Side-chain replacements in a nanobody directed at YocH

The target is the cell wall-binding protein YocH of Jeotgalibaca porci, possibly a single domain of it.

Target sequence: MAAENAEKETEPAKEESNEKPKEDTSKEEVPTSGATRMMESTAYSYSEPGSGHITASGLDLYDNPQAIAVDPSVIPLNSIVNVEGYGVAIAADTGGAIKGNIIDVHFTTVEKCVAWGRRQVKVTVMS

Starting nanobody, numbered sequentially rather than by an antibody scheme: QVQLQESGGGLVQPGGSLRLSCAASGTSFRLLLLGWYRQAPGKERELVASIILDVATRYAESVEGRFTISRDNVKNTLYLQMNSLKPEDTAMYYCRDILRDSWGQGTQVTVSS

Predicted structure:
Amino acid sequence: MAAENAEKETEPAKEESNEKPKEDTSKEEVPTSGATRMMESTAYSYSEPGSGHITASGLDLYDNPQAIAVDPSVIPLNSIVNVEGYGVAIAADTGGAIKGNIIDVHFTTVEKCVAWGRRQVKVTVMS
Amino acid sequence: QVQLQESGGGLVQPGGSLRLSCAASGTSFRLLLLGWYRQAPGKERELVASIILDVATRYAESVEGRFTISRDNVKNTLYLQMNSLKPEDTAMYYCRDILRDSWGQGTQVTVSS
Repeated sequence: MAAENAEKETEPAKEESNEKPKEDTSKEEVPTSGATRMMESTAYSYSEPGSGHITASGLDLYDNPQAIAVDPSVIPLNSIVNVEGYGVAIAADTGGAIKGNIIDVHFTTVEKCVAWGRRQVKVTVMS
Repeated sequence: QVQLQESGGGLVQPGGSLRLSCAASGTSFRLLLLGWYRQAPGKERELVASIILDVATRYAESVEGRFTISRDNVKNTLYLQMNSLKPEDTAMYYCRDILRDSWGQGTQVTVSS
């Protein structure tokens, strides 16, 4: 998690970003209300060298590619989250660099990963 | 332990429609990721459609635009509306709780010209 330590992923430096309003999570179409927090997001693809297609929780990304990697101590594995700009997804994966306030969203192509880049996103744990 | 039971299969002419249902019971936990799979004779089981909660859907390319997955959270029931059916859609259709790897018994869909 060298990128997380070198970046602004530290919660103390952006302490108020984790307190973003959570009103969006009370909508009927999203049956679970949950906390919204600001997190730093990168992206990965099963098509990258060294990446597999079976996530840490056993999800097959070929069948179900809408998934993210998380630090399980922050967001439990198999939680359902809404990630701003990415959509509703399953926290099905982990990674050595994905610790603390950082997540890694999955795309099926490297081109989409490059376009996503590194950004701050609102994350709502829905369930 | 979740129990899944499909219904709604049958014999239909090409171009016809069927609606499959999958009733879930035997669990106090909300089912988070559900899917429909199918297996034609001599072929591997394949994903047809999946849904996260009741909001995010995904479809196999071969059925996109013709099939619609949905669910009723009150009845804890998963649906597959199948329109414009083709002989190639003939298969045993299975409902699955993907994260728990739990399967129903299947319901046969036969599209015969």

Nothing here is measured in a laboratory: every structure and every outcome is a computational prediction.

The first variant, with leucine in place of Ile52 and glutamine in place of Asp54 in the nanobody's CDR2, is predicted to bind worse than the starting sequence, which remains the parent. Leu52 keeps isoleucine's hydrophobic contacts with target Ile80, Val88 and Ile90 and adds Ala89, while Gln54 loses a faint contact with target Glu29. The nanobody shifts, and neither replacement can be singled out.

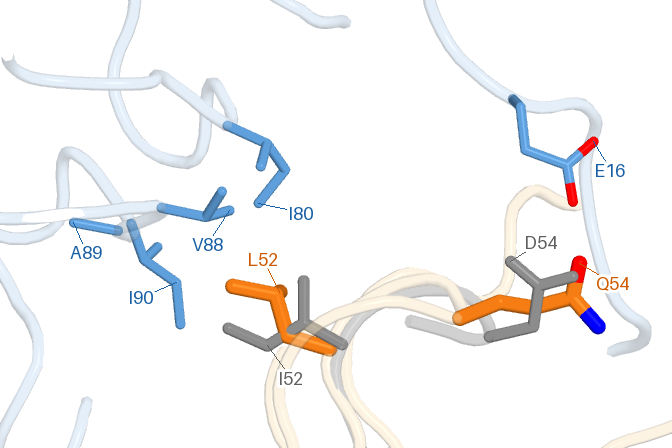
Leu52 and Gln54 (orange) with the old side chains overlaid (gray) and target residues (blue), including Ile80, Val88 and Ile90. These views use one predicted model apiece and draw its polar contacts as dashes; a bond that most other predictions lack is treated as absent in the text.

Tyrosine in place of Arg30, in CDR1, also gives worse predicted binding. Arginine hydrogen-bonds to target Ser127, whereas tyrosine finds no stable partner, so the missing bond is a plausible cause.

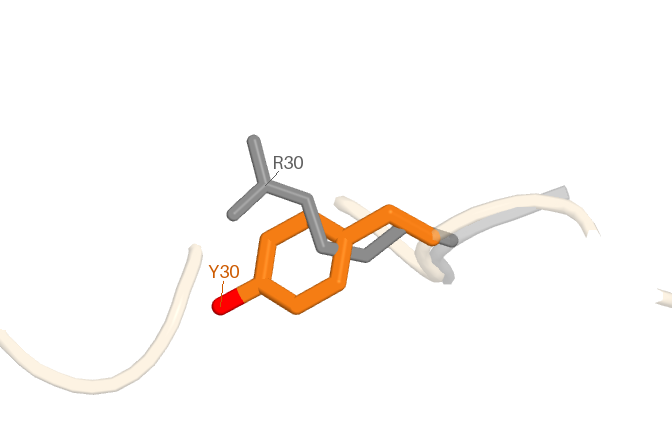
Tyrosine in place of Arg30, with no target residue near enough to draw.

With lysine in place of Asp54 and leucine in place of Ile98, in CDR3, the nanobody is predicted to bind far worse. No reliable complex emerges. The original residues only graze the target, Asp54 at Glu29 and Ile98 at Leu59 and Asn64, so their contacts do not explain the result.

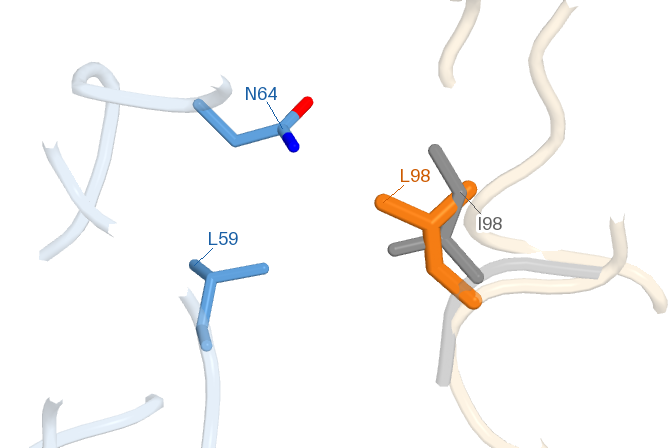
Leucine in place of Ile98, overlaid on the parent pose beside target Leu59 and Asn64.

Glutamine in place of Ile52 is predicted to bind far worse, again without a credible binding arrangement. Isoleucine rests against the target's strand residues Ile80, Val88 and Ile90. A polar amide probably pays for shedding its water there without finding hydrogen bonds in return.

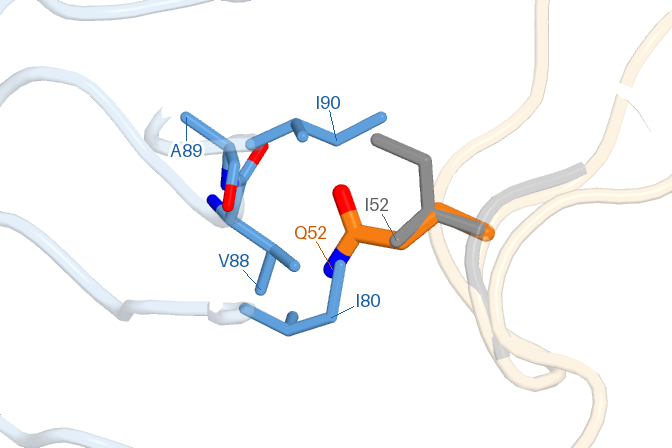
Glutamine in place of Ile52, overlaid on the parent pose near target Ile80, Val88, Ala89 and Ile90.

Combining leucine in place of Arg58, in CDR2, with leucine in place of Ile98 makes predicted binding far worse. Arg58 lies against target Pro65, but Leu58 merely brushes the loop from Asp63 to Pro65. Leu98 meets target Leu59, and nanobody Tyr37 and Arg96 reach target Asp63, yet these gains evidently fail to compensate. Both variants containing Leu98 fare badly, though neither isolates it.

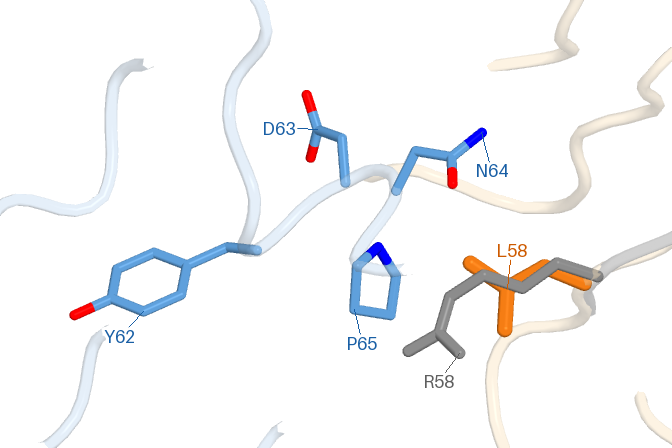
Leucine in place of Arg58 beside target Tyr62 to Pro65.

Glutamate in place of Arg30 is predicted to bind better and becomes the parent sequence. In a shifted pose, it preserves the hydrogen bond to target Ser127. Arginine and glutamate both make this bond despite opposite charges, so the bond alone does not explain the improvement.

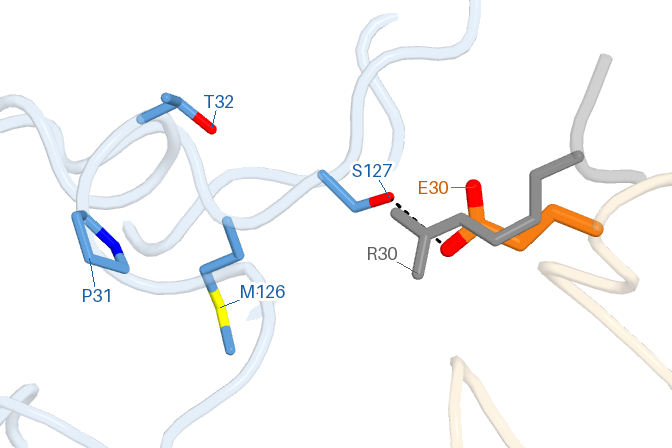
Glutamate in place of Arg30 with target Pro31, Thr32, Met126 and Ser127.

Next door, glutamate in place of Phe29 is expected to bind worse. Neither residue holds a steady contact with the target, but the nanobody moves and its Arg58 loses a hydrogen bond to the backbone of target Asp63. The effect seems indirect, perhaps because phenylalanine supports the shape of CDR1.

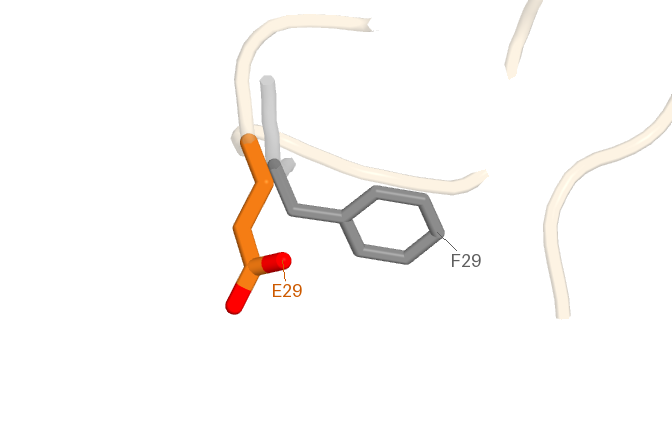
Glutamate in place of Phe29, with no target residue within drawing range.

For isoleucine in place of Leu33, in CDR1, the prediction is far worse binding. Isoleucine retains the contact with target Ile90 and adds Asn64, and nanobody Tyr37 bonds to target Asp63. However, Glu30 and Arg58 lose their hydrogen bonds to the target. Branching nearer the backbone may be enough to seat the nanobody differently.

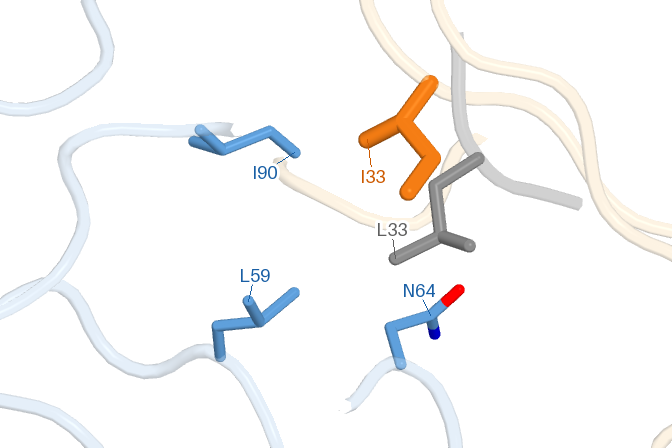
Isoleucine in place of Leu33 near target Leu59, Asn64 and Ile90.

A variant with tryptophan in place of Leu32 and proline in place of Ala56 is predicted to bind worse. Tryptophan keeps target Ile80 and extends to Ser127, while proline gives up alanine's contact with target Val88. New contacts form elsewhere, but nanobody Glu30 and Arg58 lose their hydrogen bonds and Leu33 leaves target Ile90. Either replacement could be responsible.

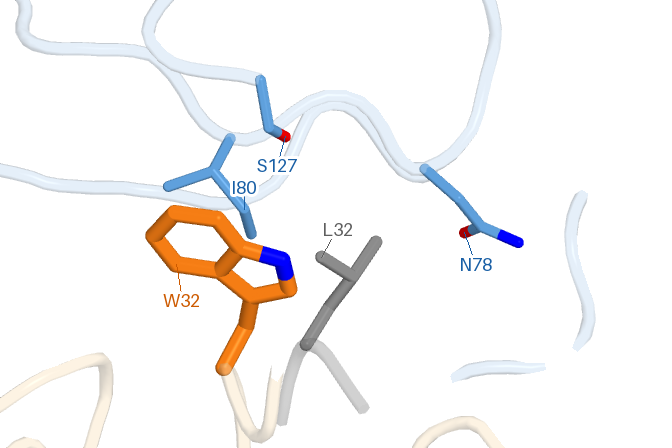
Tryptophan in place of Leu32 near target Asn78, Ile80 and Ser127.

Asparagine in place of Arg58, together with asparagine in place of Asp101 in CDR3, is predicted to bind better, and both enter the parent sequence. Asn58 keeps the bond to the target's Asp63 backbone and lies against Asn64 as well as Pro65. Nanobody Tyr37 and Ser50 gain hydrogen bonds to target Asp63, although Glu30 loses its bond and Ile52 and Leu99 leave target Val88 and Asn78, respectively. A closer fit to the loop may help, but position 101, despite lacking steady target contact, could also contribute.

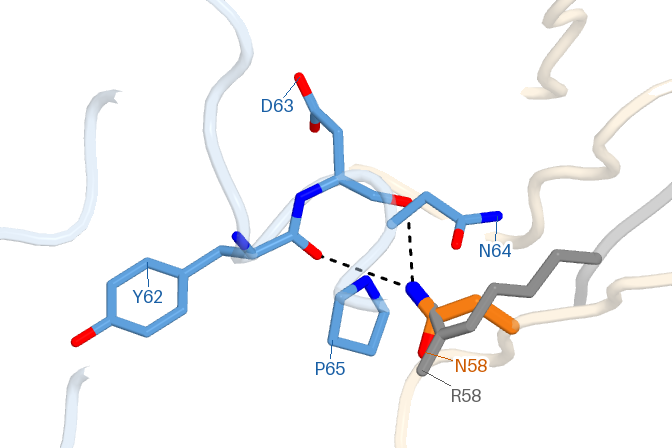
Asparagine in place of Arg58 beside target Tyr62 to Pro65.

Tyrosine in place of Glu30 again leaves the nanobody predicted to bind worse. Glutamate only grazes target Ser127 in this parent, and tyrosine makes no lasting contact. The preference thus holds without the hydrogen bond, suggesting that a flexible, charged side chain suits this position better than a rigid ring.

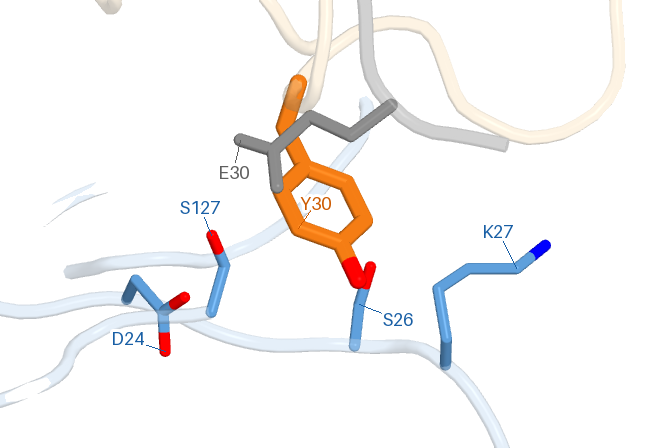
Tyrosine in place of Glu30 with target Asp24, Ser26, Lys27 and Ser127.

Predicted binding is far worse with glycine in place of Ser50, in CDR2. Serine hydrogen-bonds to target Asn64 and the Asp63 backbone, and glycine has no side chain to do so. Nanobody Ala56 also loses its hold on target Asn64 and Gln66, which suggests that the small hydroxyl anchors CDR2 against this loop.

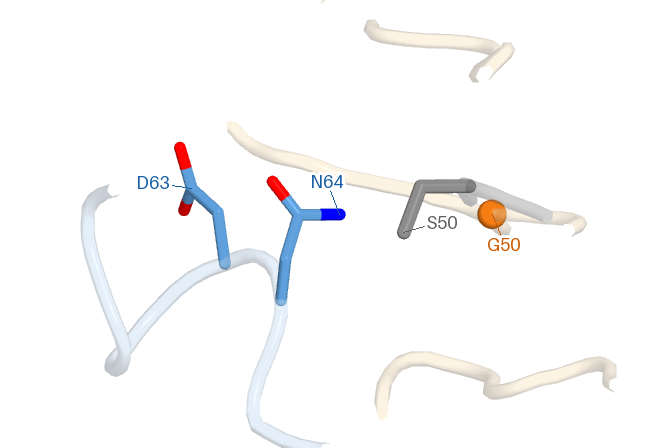
Glycine in place of Ser50 beside target Asp63 and Asn64.

Lysine in place of Ile52 with asparagine in place of Ala56 is likewise predicted to bind far worse, and yields no dependable pose. In the parent, Ile52 spans target Asn64, Gln66, Ile80, Ala89 and Ile90, while Ala56 touches Gln66 and bonds through its backbone to Asn64. Burying a charge at position 52 is probably costly, consistent with the glutamine result, but Asn56 may share the responsibility.

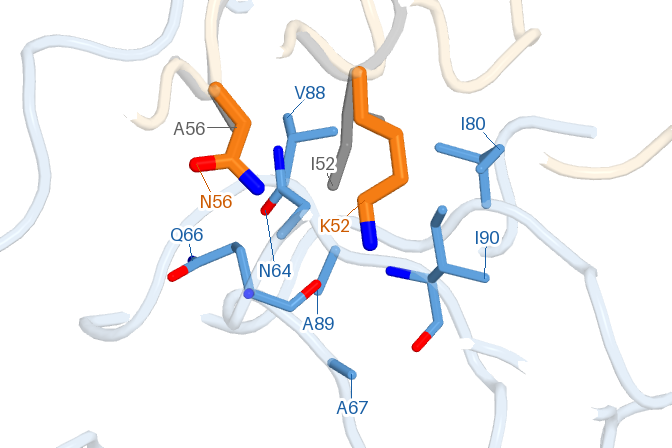
Lys52 and Asn56, overlaid on the parent pose near target Asn64, Gln66, Ile80 and Ile90.

Lysine in place of Leu32, in CDR1, is predicted to bind better and is carried forward. It maintains the contact with target Ile80 and adds a hydrogen bond to the Asn78 backbone, while nanobody Glu30 regains its bond to target Ser127. Lysine seems suited to this border of the hydrophobic patch, since its carbon chain can cover a nonpolar surface while its amine reaches a carbonyl.

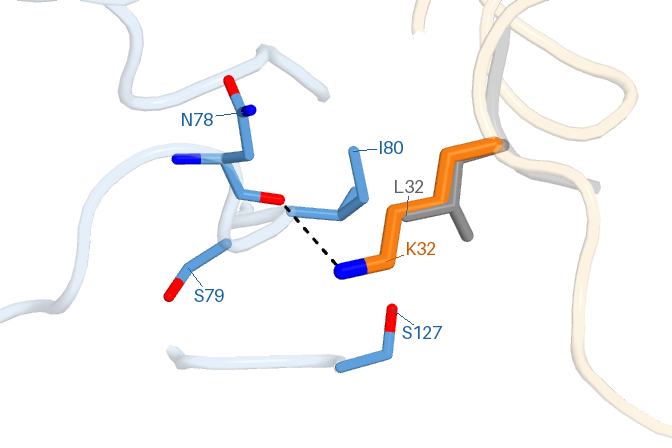
Lysine in place of Leu32 with target Asn78, Ser79, Ile80 and Ser127.

Restoring arginine in place of Asn58 leaves predicted binding about the same, and the parent keeps asparagine. Arginine touches target Pro65 but lacks the bonds to the Tyr62 and Asp63 backbone, and nanobody Ile52 loses target Gln66 and Ala89. These contacts appear dispensable here, which cautions against crediting the earlier gain to Asn58 alone.

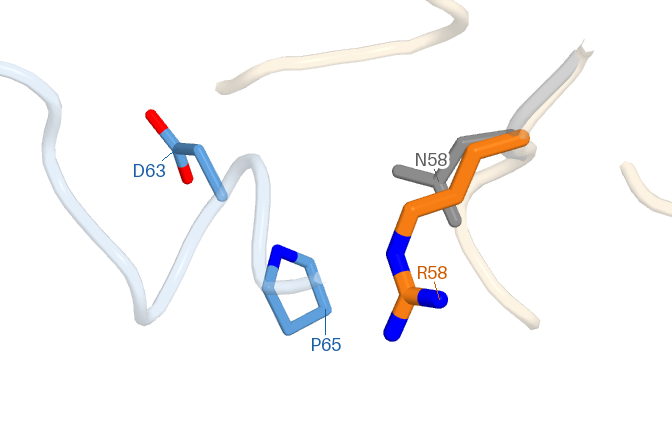
Arginine in place of Asn58 near target Asp63 and Pro65.

With glutamate in place of Leu33 and glycine in place of Ser50, the nanobody is predicted to bind far worse, and no trustworthy complex forms. The pair removes serine's hydrogen bonds and puts a charge where leucine meets target Asn64 and Ile90. Gly50 is already damaging alone, so glutamate's share is uncertain.

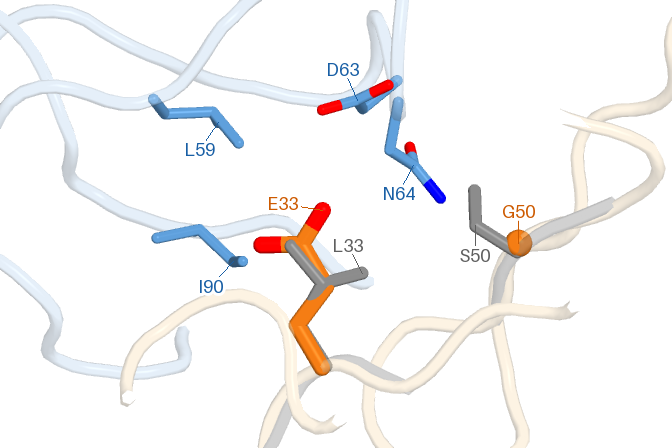
Glu33 and Gly50, overlaid on the parent pose near target Leu59, Asp63, Asn64 and Ile90.

Tyrosine in place of Val55, in CDR2, is predicted to bind about as well as the parent and is not retained. The ring keeps target Val88 and also reaches Val30 and Met126, but the broader contact brings no computed advantage.

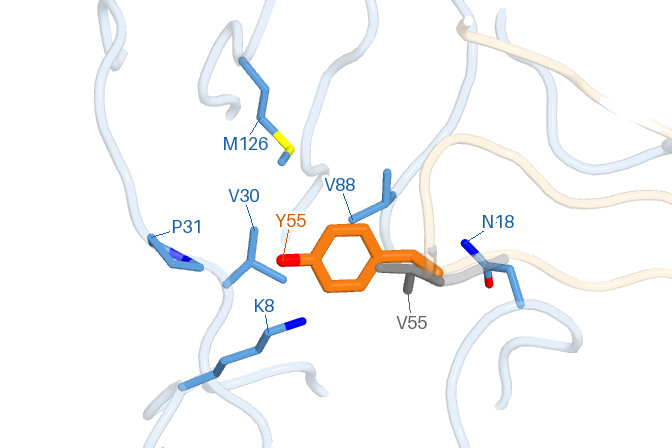
Tyrosine in place of Val55 with target residues including Val30, Val88 and Met126.

The best design therefore carries Glu30, Lys32, Asn58 and Asn101. It has a confidently modelled interface and is predicted to bind far better than the starting nanobody.

Final sequence: QVQLQESGGGLVQPGGSLRLSCAASGTSFELKLLGWYRQAPGKERELVASIILDVATNYAESVEGRFTISRDNVKNTLYLQMNSLKPEDTAMYYCRDILRNSWGQGTQVTVSS

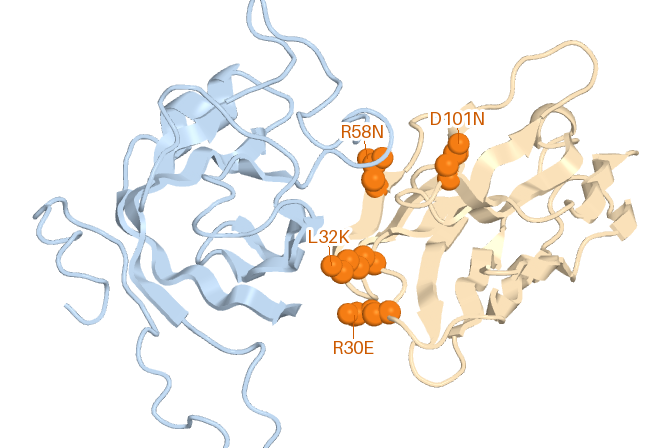
The final complex, with the target pale blue, the nanobody pale orange and the replaced side chains as orange spheres.

The predictions favor a binder that covers the target's hydrophobic strands and hydrogen-bonds to the adjacent loop. Against target Ile80, Ala89 and Ile90, they favor aliphatic side chains of a particular shape, supplied by nanobody Ile52 and Leu33. The target loop from Tyr62 to Gln66 calls for polar partners, above all nanobody Ser50, accompanied by the Ala56 backbone, Tyr37 and a salt bridge from Arg96 to target Asp63. Either asparagine or arginine serves at nanobody position 58. At the margin, Lys32 and Glu30 offer flexible, charged side chains to target Asn78 and Ser127. The same predictions argue against a polar residue at nanobody position 52, glycine at 50, isoleucine at 33, tyrosine at 30 and glutamate at 29, and against assuming that added contact means stronger binding.